The target was a YorD domain-containing protein from Bacillus cereus, possibly just one domain of it. The domain is named after a protein of bacteriophage SP-beta. The binding site ran from the strands and loops near the target's N-terminus, through a proline-rich linker, to its long C-terminal helix.

Target sequence: MRIYILVRDDIVVAYSEDIYLDGSIEMYIEEIPNDLIDGYYKLINGEIVIDEILKEEILNSQKPPVLDEPKPNEVDVLKQQNAFLTKQVAELNLSNKVLAQQQASLLKILAEKGIL

The starting design was a 93-residue minibinder with three helices: SDEIVSWLRDNFRPLEDKLDIFIESGLNRGNLEKLKSEKDNFVEEAREYLDQLLERTGDVDKYLYYLEILEEEEEEMQKKLDKAFKKVEERLN

Structure prediction before any mutation:
């Protein structure tokens, strides 16, 4: 299949199947890897190859930090209740932001249509 | 060197870099949709991680601090994505 790929410092940084990207190279491949533009594919001698060292470095930097094993103490029940309430407040705050954004969008549409 | 802050930024920075490259080289709806999915998937993963952190430590102040950083990073990235999607729609007219 035809593909346009953009390369910087031998690393594949972008691709397109249907439009020409400025500065890209046209080439033909059998299958587009789903991780092609994740920063560890290189174009070497007309071939797309994986830099395994770079891949390991990138994936390791993206791993979440390890969580410690919980240690129970005399206030663990209160901590659990507080954690639950905190999550509910955070979810309500996020929902309020979404609702405010939806209201603002609606008001813009109504103003554009001359209703307000 | 906060490991959690670094983890959040090390996941958002590549997404921002990809978007900047798309803007410079040519916008493509498929690439933007994939990039949005990658961002949404990481945000979901990060929220689950922060929920576990809160559950294990009970540290409300840390939870809220990291959650605010995550929300700020997502908001900035989503604003850039929205602008890029709008440019793609205008070009198709």
């Amino acid at each position: 299949m035809r593909i346009y790929i953009l390369v910087r410092d031998d690393i594949v940084v972008a691709y397109s199947e249907d439009i020409y990207l400025d500065g890209s190279i046209e080439m033909y491949i059998e299958e587009i890897p789903n991780d092609l533009i994740d920063g560890y594919y290189k174009l070497i001698n007309g071939e797309i190859v994986i830099d395994e060292i770079l891949k390991e470095e990138i994936l390791n930097s993206q791993k979440p930090p390890v969580l410690d094993e919980p240690k129970p103490n005399e206030v663990d029940v209160l901590k659990q209740q507080n954690a639950f309430l905190t999550k509910q407040v955070a979810e309500l705050n996020l929902s309020n932001k979404v609702l405010a954004q939806q209201q603002a969008s609606l008001l813009k549409i109504l103003a554009e249509k001359g209703i307000l | 060197s906060d490991e959690i802050v670094s983890w959040l930024r090390d996941n958002f920075r590549p997404l921002e870099d990809k978007l900047d490259i798309f803007i410079e080289s040519g916008l493509n709806r498929g690439n933007l949709e994939k990039l949005k999915s990658e961002k949404d998937n990481f945000v979901e993963e990060a929220r689950e991680y922060l929920d576990q952190l809160l559950e294990r430590t009970g540290d409300v102040d840390k939870y809220l601090y990291y959650l605010e950083i995550l929300e700020e990073e997502e908001e900035e990235m989503q604003k850039k994505l929205d602008k890029a999607f709008k440019k793609v729609e205008e070009r198709l007219n």

Every complex described here was modeled, so both the structures and the binding outcomes are predictions rather than measurements. Each trial made two edits to the binder and was compared with the running best.

## Trial 1: positions 24 and 31

The edits were Glu24 to Gln and Asn31 to Tyr. Glu24, in the binder's first helix, had formed a salt bridge with target Arg8, while Asn31, in the second, had hydrogen-bonded to the backbone of target Tyr15. The variant was inferior by the score and was dropped.

Gln24 found no lasting partner. Tyr31 bonded to the backbone of target Val13 instead and lay against Ala14 and Ile37, while binder Asn11 and Ser25 lost their hydrogen bonds. The new packing apparently did not repay the lost polar contacts.

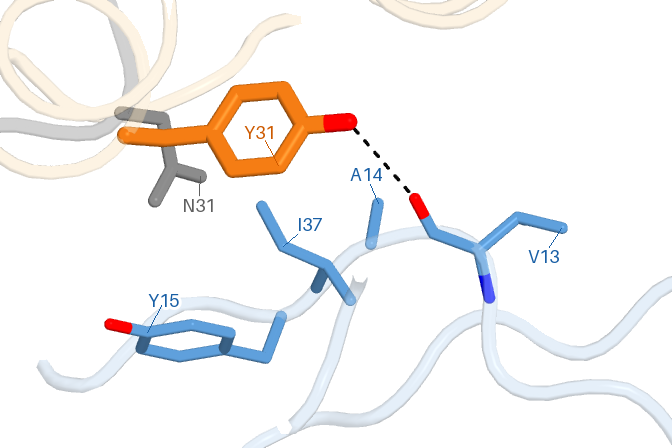
Asn31 to Tyr beside target Val13, Ala14, Tyr15 and Ile37, with the old side chain gray, the new one orange and the target's residues blue. Only one of the repeated predictions is pictured each time, with dashes for its possible hydrogen bonds; some don't hold up in repeat predictions, and the text doesn't count them.

## Trial 2: positions 28 and 30

Asn28 to Ala, in the loop after the first helix, was paired with Gly30 to Asn. Asn28 had hydrogen-bonded to target Asp18, and Gly30 had made no consistent contact. By the score this pair was superior, and it became the running best.

Ala28 rested on target Ile19, and Asn30 both packed against target Tyr15 and bonded to its backbone, although binder Asn11 lost its hold on target Gln62. A small nonpolar group beside an isoleucine and an amide beside exposed backbone were both plausible gains, but their effects could not be separated.

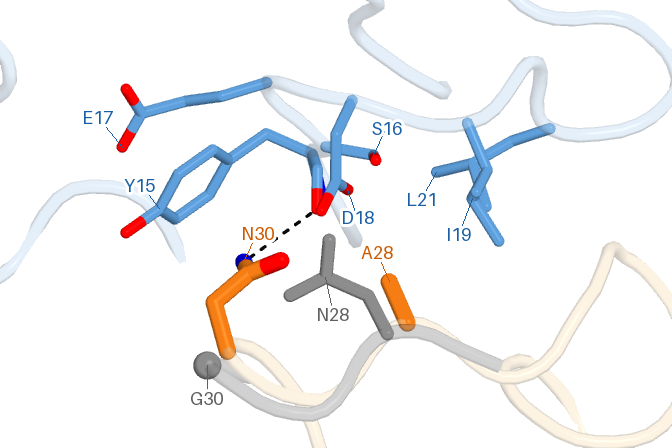
Asn28 to Ala and Gly30 to Asn near target Tyr15, Asp18 and Ile19.

## Trial 3: positions 49 and 51

Both edits fell in the second helix: Tyr49 to Lys and Asp51 to Asn. Tyr49 had covered target Pro64, Pro65 and Leu67 and bonded to the Pro65 backbone. Asp51 had formed a salt bridge with target Lys87. The result was inferior by the score, so neither was kept.

Lys49 retained only Pro64. Asn51 still touched Lys87, but the salt bridge passed to binder Glu55. Aromatic rings stack well on prolines, and a flexible lysine was probably a poor substitute.

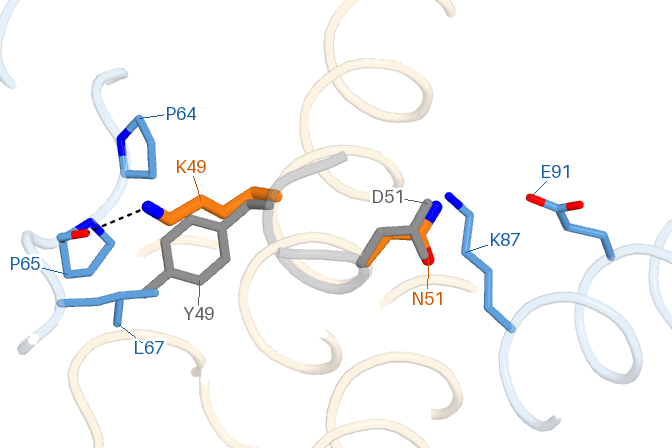
Tyr49 to Lys and Asp51 to Asn with target Pro64, Pro65, Leu67 and Lys87.

## Trial 4: positions 7 and 21

This trial made Trp7 to Val and Ile21 to Met, both in the first helix. Trp7 had lain along target Lys63, Pro64 and Pro65, bonding to the backbone of Gln62 and Lys63. Ile21 had packed against target Val13. The score put the variant far below the running best, which stood.

The complex could not be modeled with confidence, so no new contacts could be read. Valine has neither tryptophan's broad face nor its ring NH, a likely cost, though Met21 may have contributed.

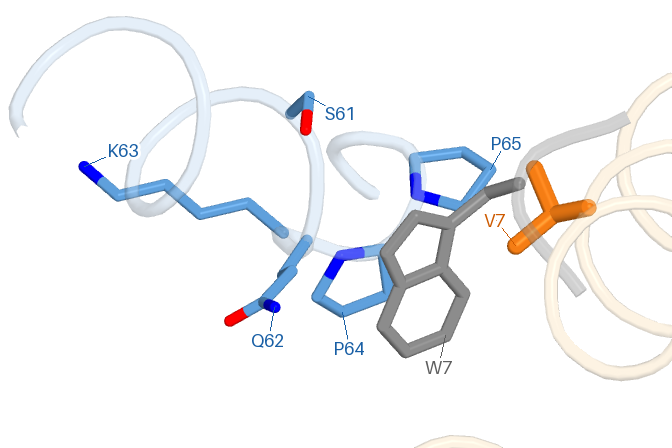
Trp7 to Val alongside target residues Ser61 through Pro65.

## Trial 5: positions 11 and 53

Asn11 to Gln came with Leu53 to Phe. Asn11, in the first helix, had by now only grazed target Ser61 and Gln62, and Leu53, in the second, had packed against target Leu67. The variant proved superior by the score, and both edits were carried forward.

Gln11 bonded to the Ser61 backbone and lay against Gln62, while Phe53 kept the Leu67 contact. Binder Ile4 also settled onto target Pro65, though Trp7 lost its bond to target Lys63. Glutamine's extra reach, phenylalanine's wider surface, or both may have helped.

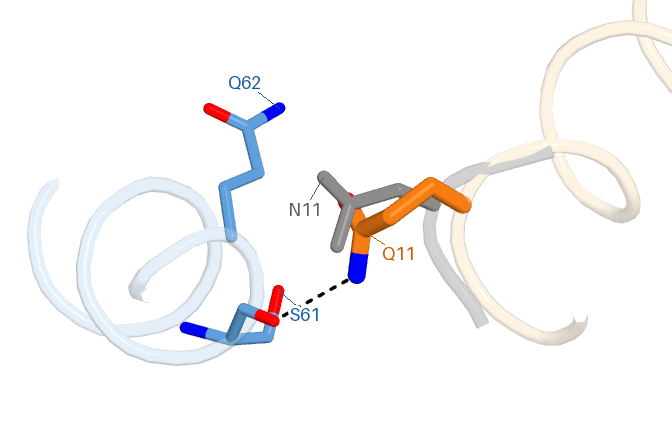
Asn11 to Gln next to target Ser61 and Gln62.

## Trial 6: positions 27 and 47

The edits were Leu27 to Gln, in the first loop, and Arg47 to Asp, in the second helix. The old residues had just brushed target Ile19 and Leu94, respectively. Inferior by the score, the pair was set aside.

Gln27 stayed at the fringe of Ile19, and Asp47 had no regular partner. These small contact changes did not explain the outcome.

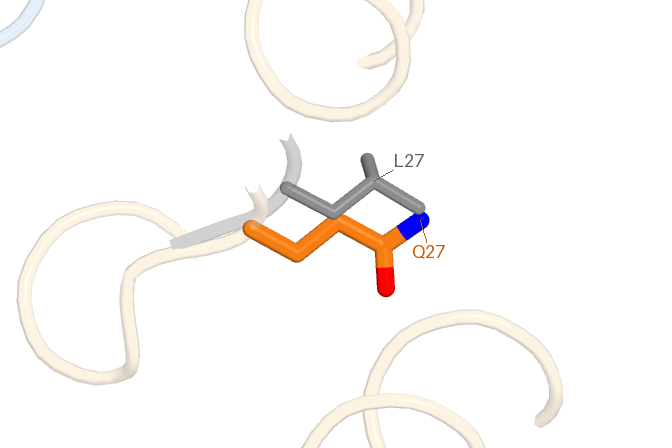
Leu27 to Gln, with no target residue near enough to be drawn.

## Trial 7: positions 27 and 58

Leu27 to Tyr was combined with Gly58 to Ala, in the loop between the second and third helices. Leu27 had been in faint contact with target Ile19, and Gly58 with target Lys79. The score rated this variant inferior, leaving the running best unchanged.

Tyr27 remained marginal, Ala58 packed against Lys79, and binder Ser25 and Glu55 gained contacts. Since the interface lost nothing, the cost may have lain within the binder, where glycine can permit a turn that alanine strains.

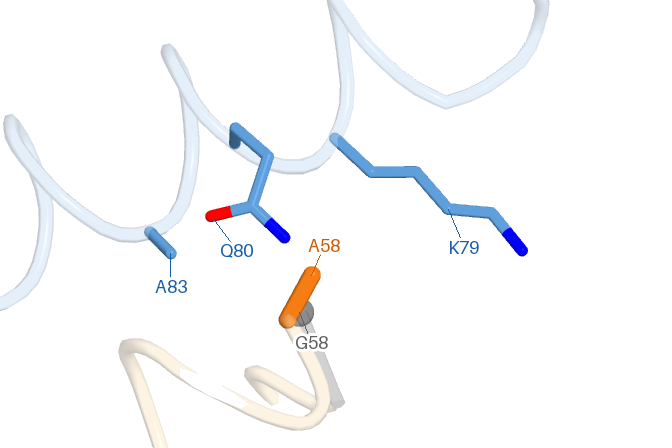
Gly58 to Ala near target Lys79, Gln80 and Ala83.

## Trial 8: positions 4 and 54

Here the edits were Ile4 to Asp and Leu54 to Asp. Ile4, early in the first helix, had rested on target Pro65, and Leu54, late in the second, on target Ala83 and Thr86. The variant was far inferior by the score and was discarded.

No reliable binding arrangement emerged. Both edits put a carboxylate against an uncharged surface, where shedding water is costly, and either could have been responsible.

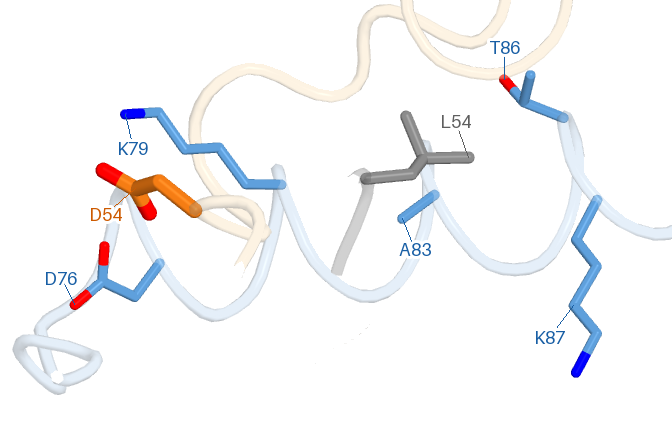
Leu54 to Asp, laid onto the earlier design's pose, with target Lys79, Ala83, Thr86 and Lys87.

## Trial 9: positions 11 and 21

Gln11 to Arg accompanied Ile21 to Phe. Gln11 had bonded to the backbone of target Ser61 and packed on Gln62, while Ile21 had sat against target Arg8 and Val13. By the score the pair was far inferior, and it was not retained.

Arg11 moved its bond to the Gln62 backbone, and Phe21 spread over target Leu6, Arg8, Val13 and Ala14. Binder Lys34, however, lost its packing on target Ile37 and its salt bridge with Asp38. The bulkier residues may have shifted the binder off those contacts.

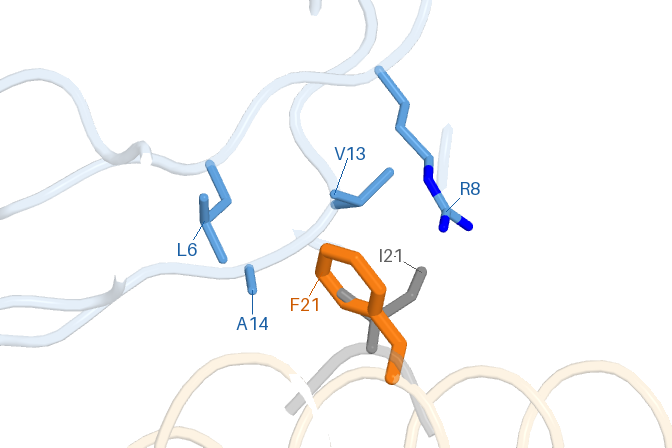
Ile21 to Phe among target Leu6, Arg8, Val13 and Ala14.

## Trial 10: positions 21 and 71

The edits were Ile21 to Trp and Glu71 to Thr. Ile21 had packed against target Arg8 and Val13, and Glu71, in the third helix, had skimmed target Leu94 and Lys97. This variant came out inferior by the score and went no further.

Trp21 reached the same two residues as isoleucine, Thr71 grazed only Leu94, and binder Tyr63 came off target Thr86. The large ring won no new partners and may have fitted less well.

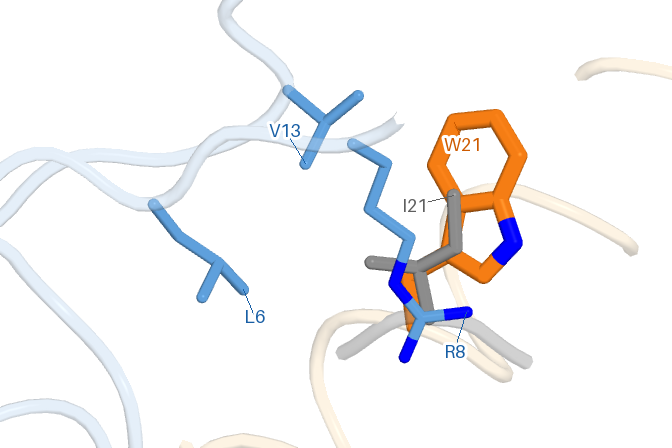
Ile21 to Trp facing target Leu6, Arg8 and Val13.

## Trial 11: positions 21 and 34

Ile21 to Trp, at the contact with target Arg8 and Val13, was now paired with Lys34 to Ser. Binder Lys34, in the second helix, had bonded to the backbone of target Asn34, packed on Ile37 and formed a salt bridge with Asp38. The outcome was far inferior by the score, and the running best stayed.

Trp21 kept its position's two partners, but Ser34 scarcely reached Ile37, and binder Ala28 left target Ile19. Because trial 10 shared Trp21, the steeper fall pointed to the loss of lysine's length and charge.

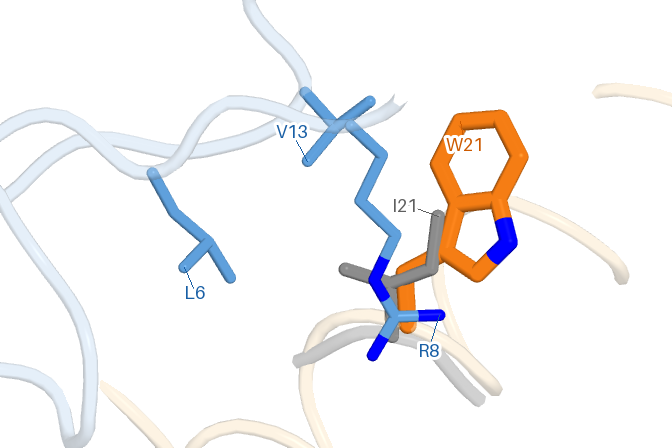
Ile21 to Trp with target Leu6, Arg8 and Val13.

## Trial 12: positions 11 and 25

This trial combined Gln11 to Tyr with Ser25 to Ile. Gln11 had bonded to target Ser61 and lain against Gln62. Ser25, at the end of the first helix, had shared a backbone-to-backbone hydrogen bond with target Asp22. The score placed the variant far below the running best, and it was dropped.

Tyr11 kept only the Gln62 packing, and Ile25 touched target Leu6 instead of bonding to Asp22. Binder Ala28 also left target Ile19, and Lys34 lost its salt bridge. Larger side chains probably prevented the close approach that those backbone bonds needed.

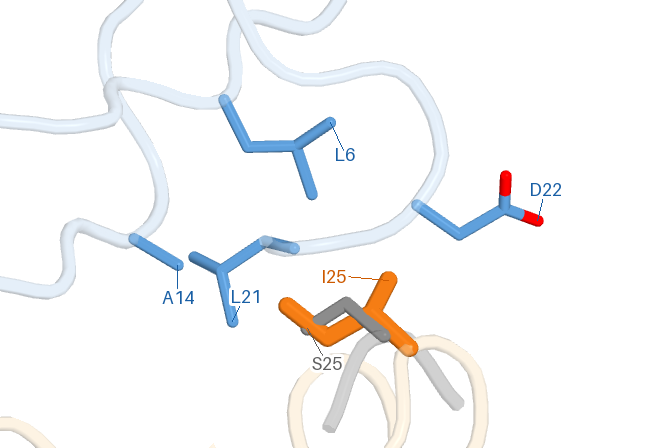
Ser25 to Ile near target Leu6, Ala14, Leu21 and Asp22.

## Trial 13: positions 34 and 63

The edits were Lys34 to Pro and Tyr63 to Val. Binder Lys34 had engaged target Asn34, Ile37 and Asp38, and binder Tyr63, in the third helix, had lain on target Thr86 and Ala90. Being inferior by the score, the pair was not carried forward.

Neither new residue held a contact, although binder Phe22 picked up target Ile37. Both were probably too short to reach, and proline can also disturb a helix.

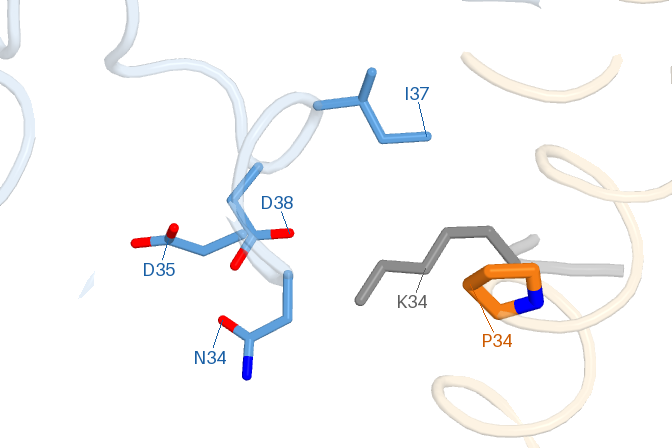
Lys34 to Pro opposite target Asn34, Asp35, Ile37 and Asp38.

## Trial 14: positions 28 and 38

Ala28 to Arg was made together with Glu38 to Ala. Ala28 had rested on target Ile19, and binder Glu38, in the second helix, had sat near the like charge of target Asp38. The variant was inferior by the score and was left behind.

Arg28 formed a salt bridge with target Asp18 and packed on Ile19 and Leu21, while Ala38 made no lasting contact. Binder Lys34 lost its salt bridge, and Tyr63 slipped off target Thr86. Those losses may have outweighed both the new charge pair and the relief of repulsion.

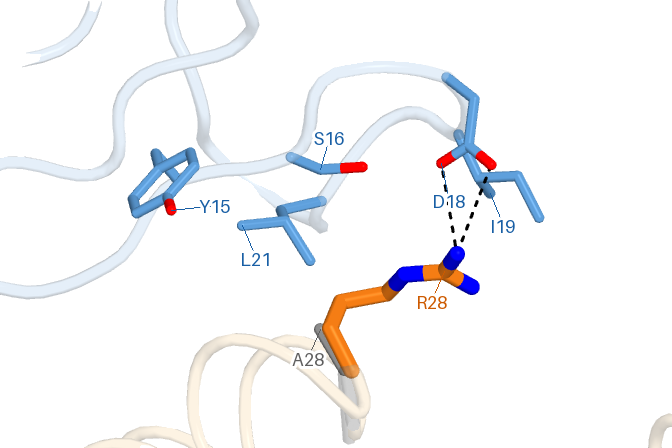
Ala28 to Arg with target Asp18, Ile19 and Leu21.

## Trial 15: positions 45 and 67

The edits were Glu45 to Gln, in the second helix, and Leu67 to Phe, in the third. Glu45 had lightly touched target Gln62 and Pro64, and binder Leu67 had just reached target Ala90. By the score the variant was about level with the running best, which was retained.

Gln45 stayed peripheral, Phe67 packed on Ala90, and binder Leu64 and Glu75 picked up target Thr86 and Gln101. These additions at the rim seemed to matter little.

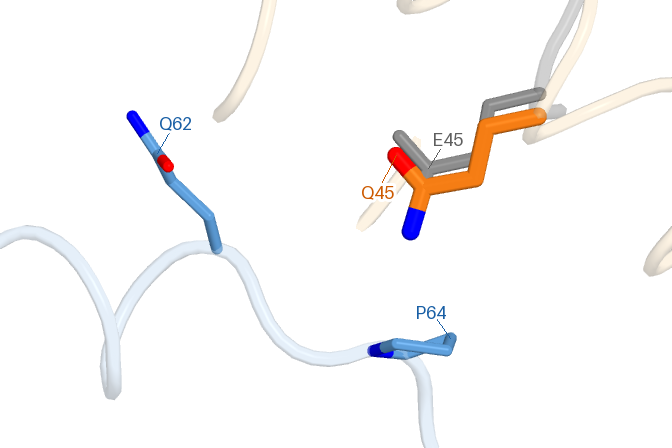
Glu45 to Gln near target Gln62 and Pro64.

## Trial 16: positions 53 and 91

Phe53 to Met came with Arg91 to Lys, near the binder's C-terminus. Phe53 had packed against target Leu67, and Arg91 had grazed target Ile19. The score judged the pair inferior, so it was discarded.

Met53 still met Leu67, while Lys91 had no steady partner. The contacts hardly changed, but together with trial 5 the result hinted that a rigid ring suited position 53 better than an aliphatic chain.

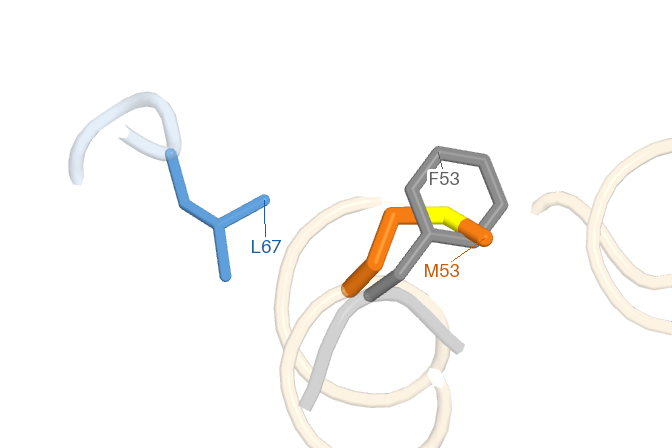
Phe53 to Met against target Leu67.

## Trial 17: positions 38 and 54

The edits were Glu38 to Met and Leu54 to Asn. Binder Glu38 had faced the negative charge of target Asp38, and Leu54 had packed on target Ala83 and Thr86. This variant was superior by the score and took over as the running best.

Met38 only brushed Asp38. Asn54 packed on Ala83 and bonded to its backbone, and binder Leu64 came onto Thr86. Unlike the aspartate of trial 8, asparagine could donate a hydrogen bond without burying a charge. Ending the repulsion at position 38 may also have helped, though doing so had not rescued trial 14.

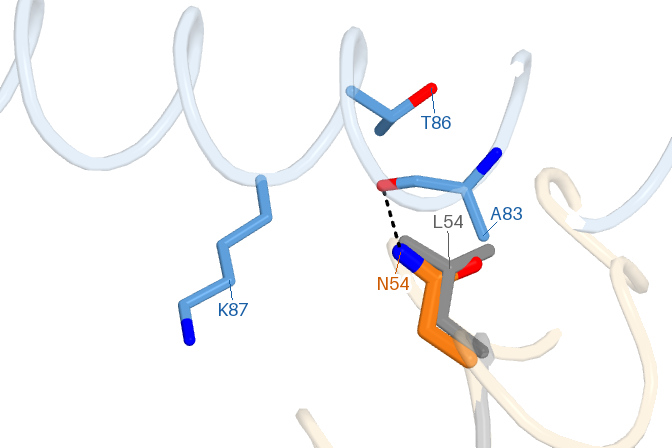
Leu54 to Asn beside target Ala83, Thr86 and Lys87.

## Trial 18: positions 22 and 24

Phe22 to Ile was paired with Glu24 to Phe, both in the first helix. Phe22 had packed against target Ala14, and Glu24 had by now only skirted target Arg8. The result was inferior by the score, and neither edit was kept.

Neither new side chain made a stable contact. Isoleucine was probably too short to reach Ala14, and the ring at position 24 found nothing to lie on.

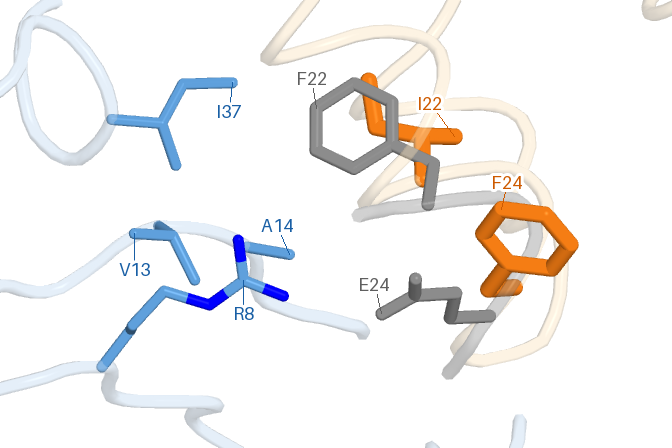
Phe22 to Ile and Glu24 to Phe near target Arg8, Val13, Ala14 and Ile37.

## The final design and the target's preferences

The overall best was the design from trial 17: SDEIVSWLRDQFRPLEDKLDIFIESGLARNNLEKLKSMKDNFVEEAREYLDQFNERTGDVDKYLYYLEILEEEEEEMQKKLDKAFKKVEERLN

It carried Asn11 to Gln, Asn28 to Ala, Gly30 to Asn, Glu38 to Met, Leu53 to Phe and Leu54 to Asn. It was far superior to the start by the score, and its interface was predicted with confidence.

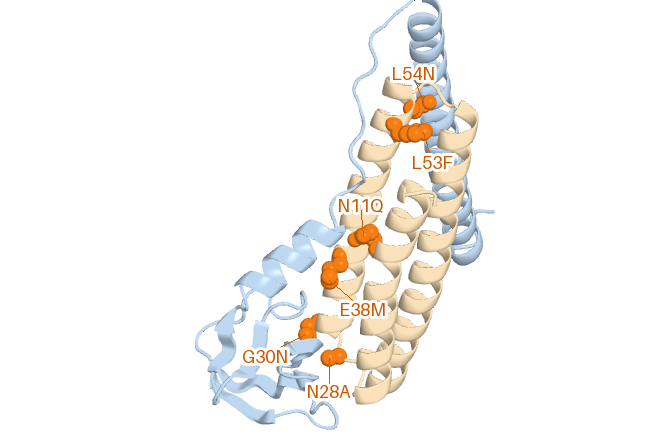
The whole final complex, with the target pale blue, the binder pale orange and the side chains that differ from the start as orange spheres.

Since edits came in pairs, the preferences at single positions remained inferences. Along the target's linker, the predictions favored nonpolar and aromatic cover for Pro64, Pro65 and Leu67, supplied by binder Ile4, Trp7, Tyr49 and Phe53. They also favored neutral amides facing target backbone: binder Gln11 at Ser61, Asn30 and Asn31 at Tyr15, and Asn54 at Ala83.

On the target's N-terminal region, the favored arrangement put binder Ile21 on Val13, Phe22 on Ala14, and the small Ser25 and Ala28 by Asp22 and Ile19. Target Asp38 was best met by the long, positive Lys34, with an uncharged Met38 nearby. On the target's long helix, binder Asp51 and Glu55 paired with Lys87, while Val60, Tyr63 and Leu64 covered Thr86.

The predictions disfavored shrinking the aromatic anchors or Lys34, placing carboxylates at binder positions 4 and 54 together, and putting bulky side chains at 11, 21, 25 or 28. Extra contacts were generally no advantage when established hydrogen bonds and salt bridges were lost along the way.